User: The target is a putative zinc ribbon domain-containing protein from Flavobacteriaceae.

Target sequence, possibly a single domain: MKPLQCQSCGMMFPKEDVGTNRDNSPNEDFCYNCFQNGEFTDHHLTLHNLEIRLLEMAKLHNEISLEEAQQIIRVLPDLKRWRMNHI

Starting nanobody, numbered sequentially: DVQLVESGGGLVQPGGSLRLSCAYSGSSSILNAVDWYRQAPGKERELVAGIRIRYLGRADSTNYADSVKGRFTISRDSAKNTVYLQMNSLKPEDTAVYYCNADVIAGGEEYDYWGQGTQVTVSS

This is the structural model for those sequences.
């Protein structure tokens, strides 16, 4: 099966964990944890805060490898939520 | 390579308790969900409890079969890559082989792994 990459947090997720639009239809760009009812669940999330959380997953919790965390961090600026943030 | 190892089964009297463990071993992979199933002799394997791992400081999401709600609790220790099933107020009807099942994302693909099973026997 082919998982999706969340365009907000960068984590891979299965299609059963998709986000939801305002009309409750699936949104395959974002995982359920990041996007519900047509809105991001954490409006105040920044790339810096997200980088810290990813490093904590690797360094403090051993939930992903440090290599995996760093790979996600490198792609964050290109994800749909974060790109075009130079305005 | 991914391995799942269940432990903690055994013989217990009705009303007793057991804690099952499902230890996940695998590098460069993301554990998405763990479910406990059980299968009694002559019956189909049935879902008992599940945990969906939320990461990034979020609380995990849990679910239970109606037959075990209030008696069983699923939990996770991320530092040990282990999921637990705390089984309280055990009944003879809970006698079964218990299996853990893990949904894992590795190398850009989603995989489904099963443990070997651990026997739980509830008998006077």
């Amino acid at each position: 099966m082919k998982p999706l990459q969340c365009q907000s947090c960068g984590m891979m997720f299965p299609k059963e964990d998709v986000g939801t639009n305002r009309d409750n239809s699936p949104n395959e760009d974002f995982c359920y944890n990041c996007f519900q009812n047509g809105e991001f669940t954490d409006h105040h999330l920044t790339l810096h805060n997200l980088e810290i959380r990813l490093l904590e997953m690797a360094k403090l919790h051993n939930e992903i490898s440090l290599e995996e965390a760093q790979q996600i961090i490198r792609v964050l600026p290109d994800l749909k939520r974060w790109r075009m943030n130079h305005i | 390579d991914v391995q799942l190892v269940e432990s903690g089964g055994g013989l217990v009297q009705p009303g007793g308790s057991l804690r099952l463990s499902c230890a996940y071993s695998g590098s460069s992979s993301i554990l998405n969900a763990v479910d406990w199933y059980r299968q009694a002799p002559g019956k189909e394997r049935e879902l008992v409890a599940g945990i969906r791992i939320r990461y990034l400081g979020r609380a995990d999401s849990t679910n239970y079969a109606d037959s075990v709600k209030g008696r069983f609790t699923i939990s996770r220790d991320s530092a040990k890559n282990t999921v637990y099933l705390q089984m309280n107020s055990l009944k003879p009807e809970d006698t079964a082989v218990y299996y853990c099942n893990a949904d894992v994302i590795a190398g850009g693909e989603e995989y489904d792994y099963w443990g070997q099973g651990t026997q739980v026997t509830v008998s006077s």

Model: All structures and binding changes here are computed predictions, not experimental observations.

User: Does R58V+G108I undermine what the starting nanobody already does well?

Model: No, predicted binding keeps pace, and the starting design stays the parent. In CDR2, V58 rests against target N33 as the arginine does, so that contact seems to need no charge. In CDR3, I108 only grazes the target, while binder E109 gains a salt bridge to target K2.

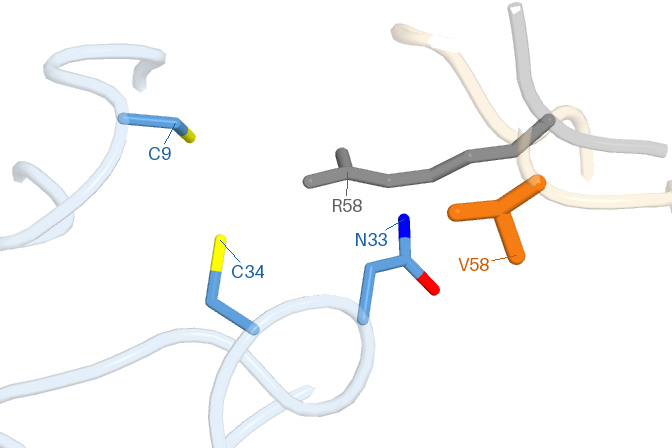
R58V near target C9, N33 and C34, with the old side chain gray, the new one orange and the target's residues blue. Each close-up shows one of several predicted models, with close polar atoms joined by dashes; only those that persist from model to model count as bonds in the text.

User: Does the nanobody bind better with N32L+R58I?

Model: No, it is predicted to bind worse. The parent's N32, in CDR1, lies against target P14, and its R58 against target N33. The candidate cannot be placed reliably, so neither mutation can be singled out.

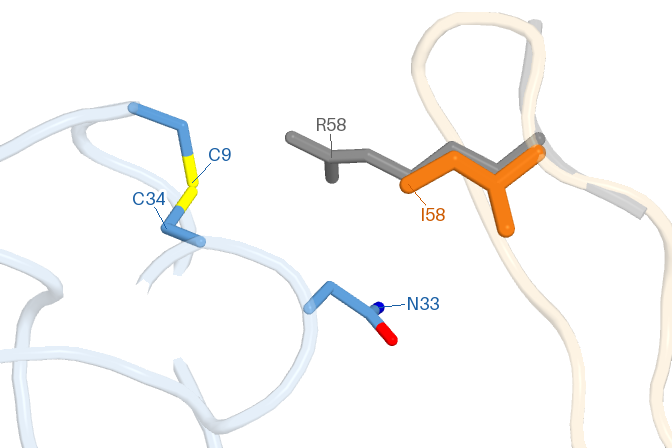
R58I beside target C9, N33 and C34.

User: If the parent acquires S29N+I105P, which way does binding move?

Model: Downward, most likely, with no dependable binding mode. The parent's S29 makes a backbone hydrogen bond with target E68, and its I105 covers target P3, M12 and F13. Proline may fill that hydrophobic patch poorly or distort CDR3.

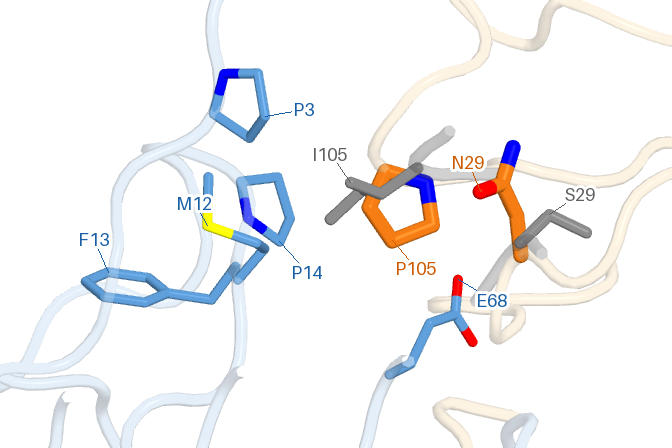
I105P+S29N laid onto the parent's pose, with target P3, M12, F13, P14 and E68.

User: Does S28F+S29Y undermine the parent's hold on the target?

Model: No, it builds on it in the prediction and becomes the parent. In CDR1, Y29 trades serine's hydrogen bond for packing against target M12 and E68, while F28 finds no steady partner. The added aromatic surface may outweigh the contacts that framework R76 and S78 lose with target E63.

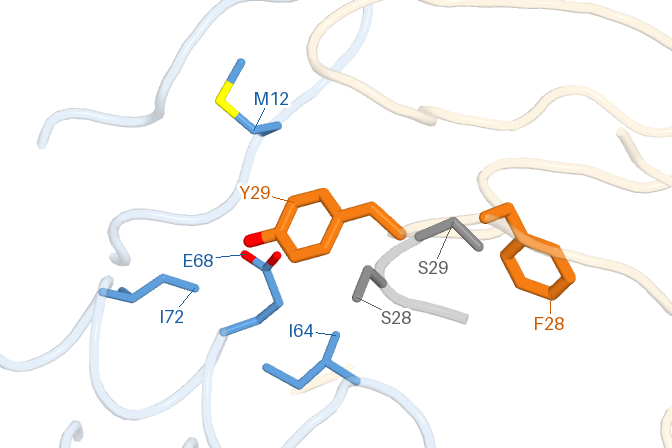
S29Y+S28F near target M12, I64, E68 and I72.

User: Is binding better with Y55F+G108E?

Model: No, it is predicted to be far worse, with no clear placement. The parent's Y55, in CDR2, sits against target M11, M57 and E63, while its G108 skims target P3. Losing the hydroxyl could matter, as could adding charge and stiffness to CDR3.

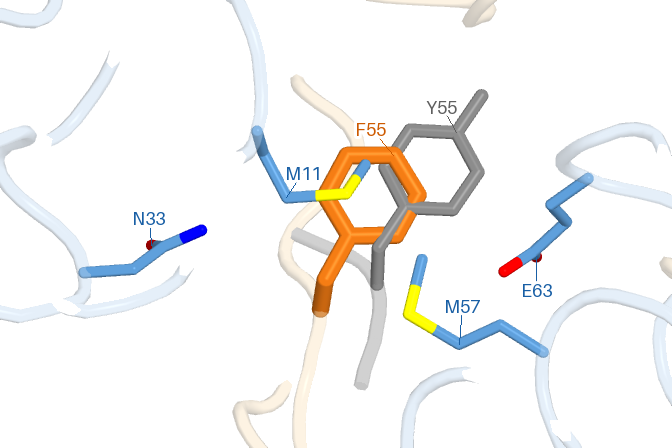
Y55F with target M11, N33, M57 and E63.

User: Suppose the parent takes Y55R+E109A. Where does binding go?

Model: Sharply downward, most likely, and the pose is uncertain. Binder E109 only brushes target M1, K2 and P3, so suspicion falls on Y55. Arginine might suit target E63, but it replaces a ring against the methionines with a flexible, charged chain.

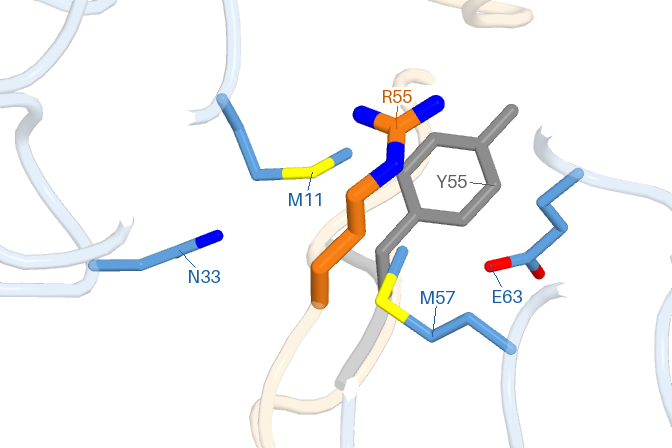
Y55R with target M11, N33, M57 and E63.

User: Does N32R+L56I undermine the parent?

Model: Yes, badly, according to the prediction, which settles on no pose. The parent's L56, in CDR2, nestles among target C9, L50, R53, L54 and M57, where isoleucine's branching near the backbone may fit poorly. R32 also brings a long, charged chain to the spot facing target P14.

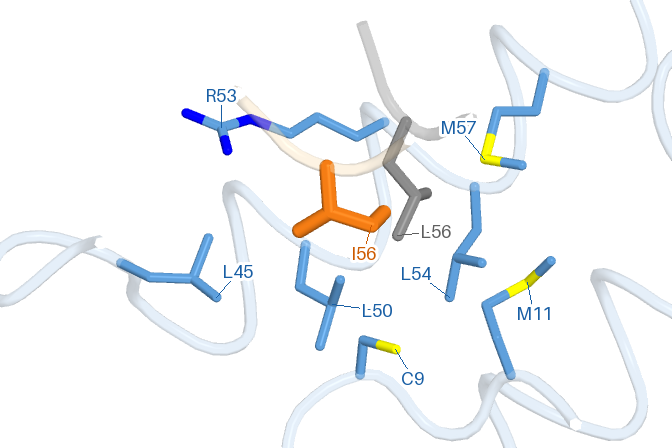
L56I among target C9, M11, L45, L50, R53, L54 and M57.

User: Does I30Q+R54K give better binding?

Model: No, predicted binding is far worse and the arrangement is unresolved. Glutamine makes the hydrophobic contact between binder I30 and target M11 polar. Lysine keeps the charge of binder R54, but may not reproduce its hydrogen bond and packing with target N33.

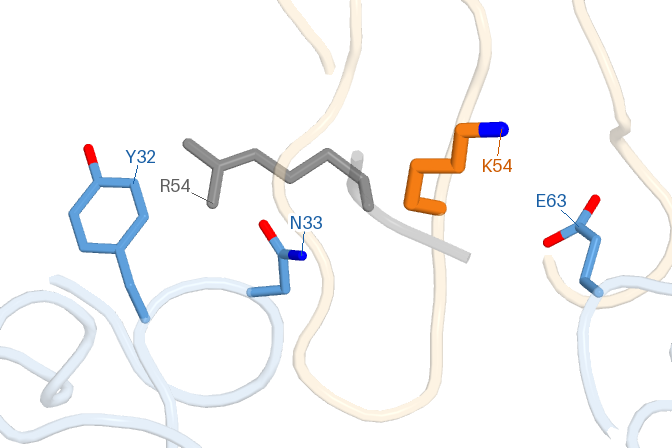
R54K near target Y32, N33 and E63.

User: Which way would Y29S+E110D move binding?

Model: Steeply downward, most likely, without a trustworthy pose. Serine removes the ring that meets target M12 and E68. Binder E110, in CDR3, touches target M1 and shares a backbone hydrogen bond with it. Aspartate shortens that side chain without removing the negative charge near target E16.

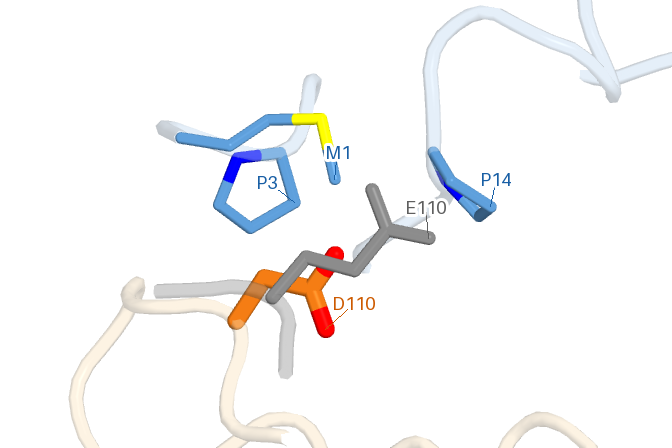
E110D near target M1, P3 and P14.

User: Does R54Y+R58I undermine the parent's interface?

Model: Yes, predicted binding weakens. I58 still meets target N33, but Y54 only grazes it, losing arginine's hydrogen bond. The pose shifts and binder L56 leaves target L50 and L54. New bonds from binder R52 to target D17, and binder Y55 to target N33, apparently fail to compensate.

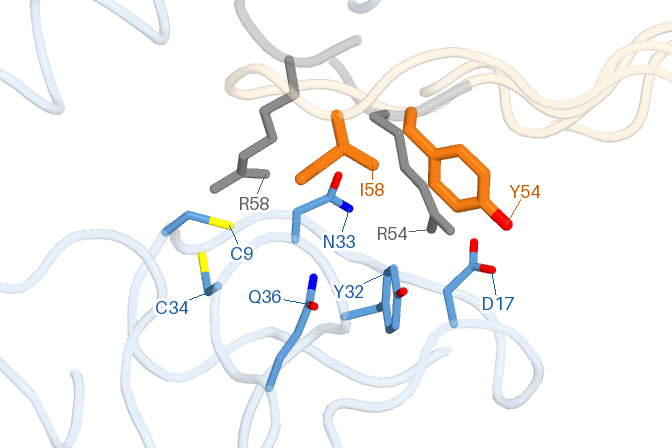
R54Y+R58I near target C9, D17, Y32, N33, C34 and Q36.

User: Does the nanobody bind better with Y29S+I30E?

Model: No, far worse in the prediction, with no convincing placement. CDR1 loses both the ring against target M12 and E68 and the isoleucine against target M11. Glutamate is probably a poor partner for methionine, though both candidates containing Y29S fall steeply.

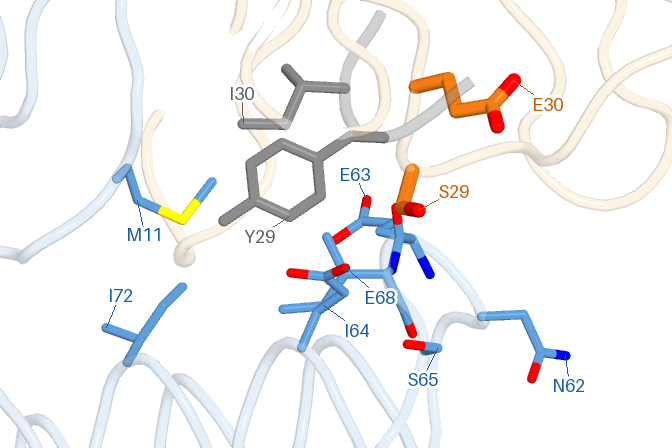
Y29S+I30E laid onto the parent's pose, with target M11, E63, I64 and E68.

User: If the parent gains Y29F+A106V, where does binding head?

Model: Downward, most likely. The pose shifts, and F29 contacts target S65, with backbone hydrogen bonds, instead of M12 and E68. Binder position 106 has no steady partner either way. CDR1 gains contacts, but binder R54 loses its packing against target N33 and binder L56 leaves target L50 and L54, which may be the greater cost.

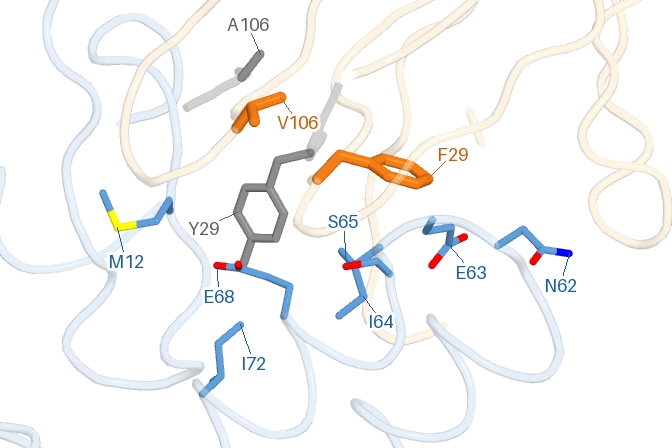
Y29F+A106V, with target M12, I64, S65 and E68.

User: Does R52A+R58G undermine the parent?

Model: Yes, severely in the prediction, leaving the pose undetermined. Glycine removes the side chain against target N33 and may loosen CDR2. Binder R52 has no steady contact in this parent, but it can pair with target D17, which alanine cannot.

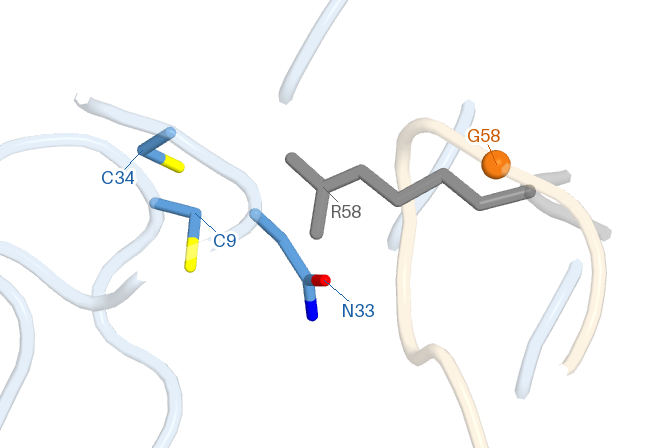
R58G laid onto the parent's pose, beside target C9, N33 and C34.

User: Is binding better with G26Q+N32I?

Model: Yes, it is predicted to be better, and this becomes the parent. Q26, in CDR1, has no stable contact. I32 keeps the contact with target P14, and its shape may suit that ring, since the leucine and arginine candidates fare worse. Binder R52 and R76 regain salt bridges to target D17 and E63, respectively. Binder Y29 leaves target E68, and binder R54 and E110 lose their hydrogen bonds.

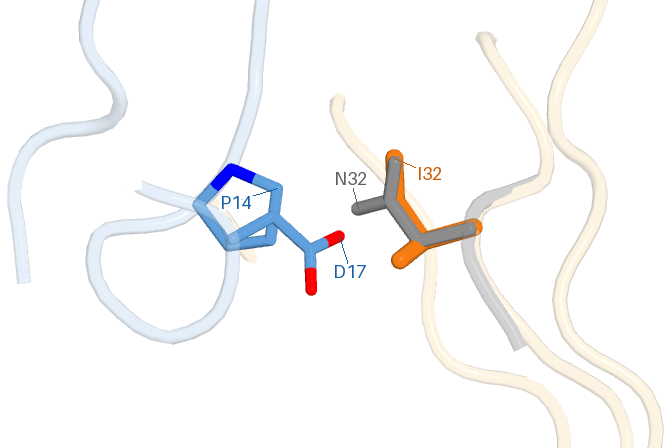
N32I beside target P14 and D17.

User: Which way does binding move if this parent acquires R58K+I105Q?

Model: Far downward, most likely, with no reliable pose. Lysine keeps the charge near target N33, while glutamine brings a polar amide to the hydrophobic patch of target P3, M12 and F13. As with proline, losing binder I105 is a plausible but unisolated cause.

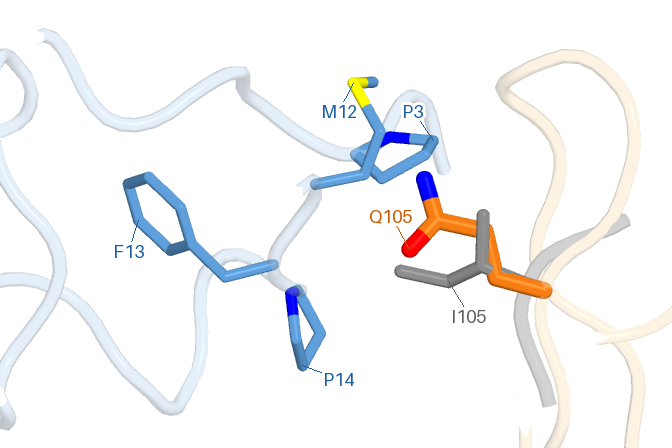
I105Q laid onto the parent's pose, with target P3, M12, F13 and P14.

User: Does L56F+R58I undermine what this parent does well?

Model: No, it builds on it with a large predicted gain and becomes the parent. F56 keeps target C9, R53 and M57, and exchanges L50 and L54 for M11. I58 reaches beyond target N33 to Y32 and T41. Binder Q26, I30 and R54 gain packing against target N62, I64 and Y32, respectively, though the R76 salt bridge goes. Earlier R58I candidates lose ground, so its value may depend on its companions.

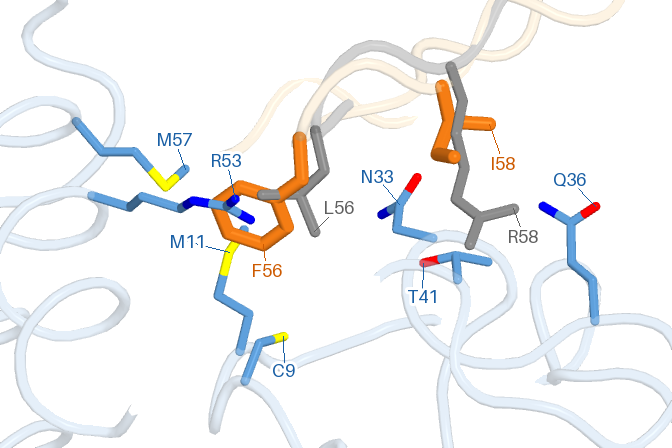
L56F+R58I, with the old binder laid onto the new pose, near target C9, M11, N33, T41, R53 and M57.

User: Does I58L+E109Y improve binding?

Model: No, it is predicted to be worse. L58 keeps target N33 but loses Y32 and T41, suggesting that shape matters as well as hydrophobicity. Y109, like the glutamate before it, only skims the target.

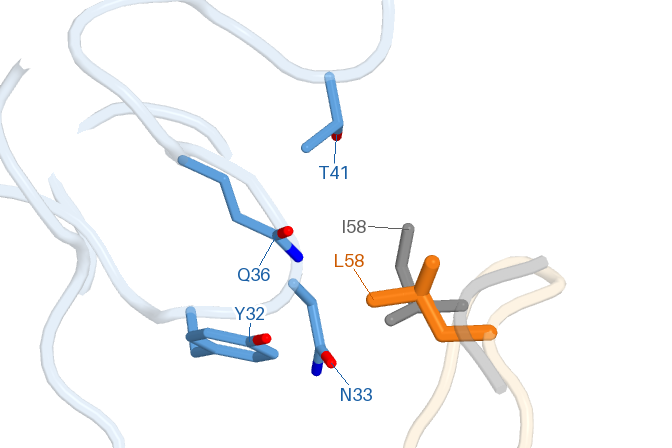
I58L near target Y32, N33, Q36 and T41.

User: And if the parent takes F56L+E109N, where does binding go?

Model: A long way downward, most likely. L56 returns to target L50 and L54 and gives up M11, while the packing gained by binder Q26, I30 and R54 disappears. N109 grazes target K2 and P3 just as glutamate does, so losing phenylalanine is the likelier cause.

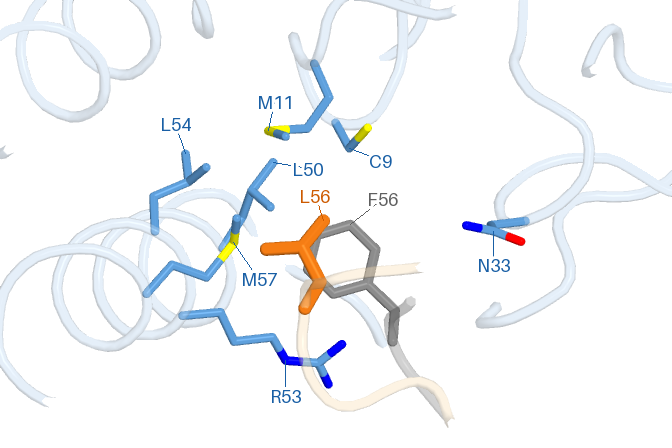
F56L among target C9, M11, N33, L50, R53, L54 and M57.

User: Which design is best overall, and what does this target want?

Model: The best carries G26Q+S28F+S29Y+N32I+L56F+R58I. It is predicted to bind far better than the start, with moderate confidence in its interface.

Final sequence: DVQLVESGGGLVQPGGSLRLSCAYSQSFYILIAVDWYRQAPGKERELVAGIRIRYFGIADSTNYADSVKGRFTISRDSAKNTVYLQMNSLKPEDTAVYYCNADVIAGGEEYDYWGQGTQVTVSS

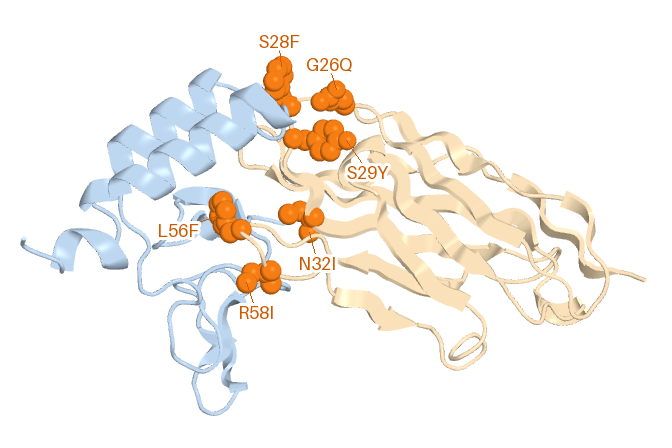
The final complex, with the target pale blue, the binder pale orange and the side chains that differ from the start as orange spheres.

The predictions favor well-shaped hydrophobic side chains, although paired mutations leave individual credit uncertain. In CDR2, they favor phenylalanine at 56 against target C9, M11, R53 and M57, together with isoleucine at 58 against target Y32, N33 and T41. Tyrosine at 55 meets target M57 and E63, and arginines at 52 and 54 both end up paired with target D17.

In CDR1, they favor isoleucine at 30 against target M11 and I64, and at 32 against target P14. Binder Q26 and F28 lie along target N62, with F28 also reaching I64 and S65. Tyrosine is preferred at 29, although its final contact is a backbone hydrogen bond with target E63. In CDR3, isoleucine at 105 covers target P3, M12 and F13.

The predictions argue against polar replacements at binder positions 30 and 105, proline at 105, serine at 29 and removing the CDR2 arginines at 52 and 54. Even conservative swaps need caution, since Y29F, R54K, Y55F and I58L all appear in candidates predicted to bind worse.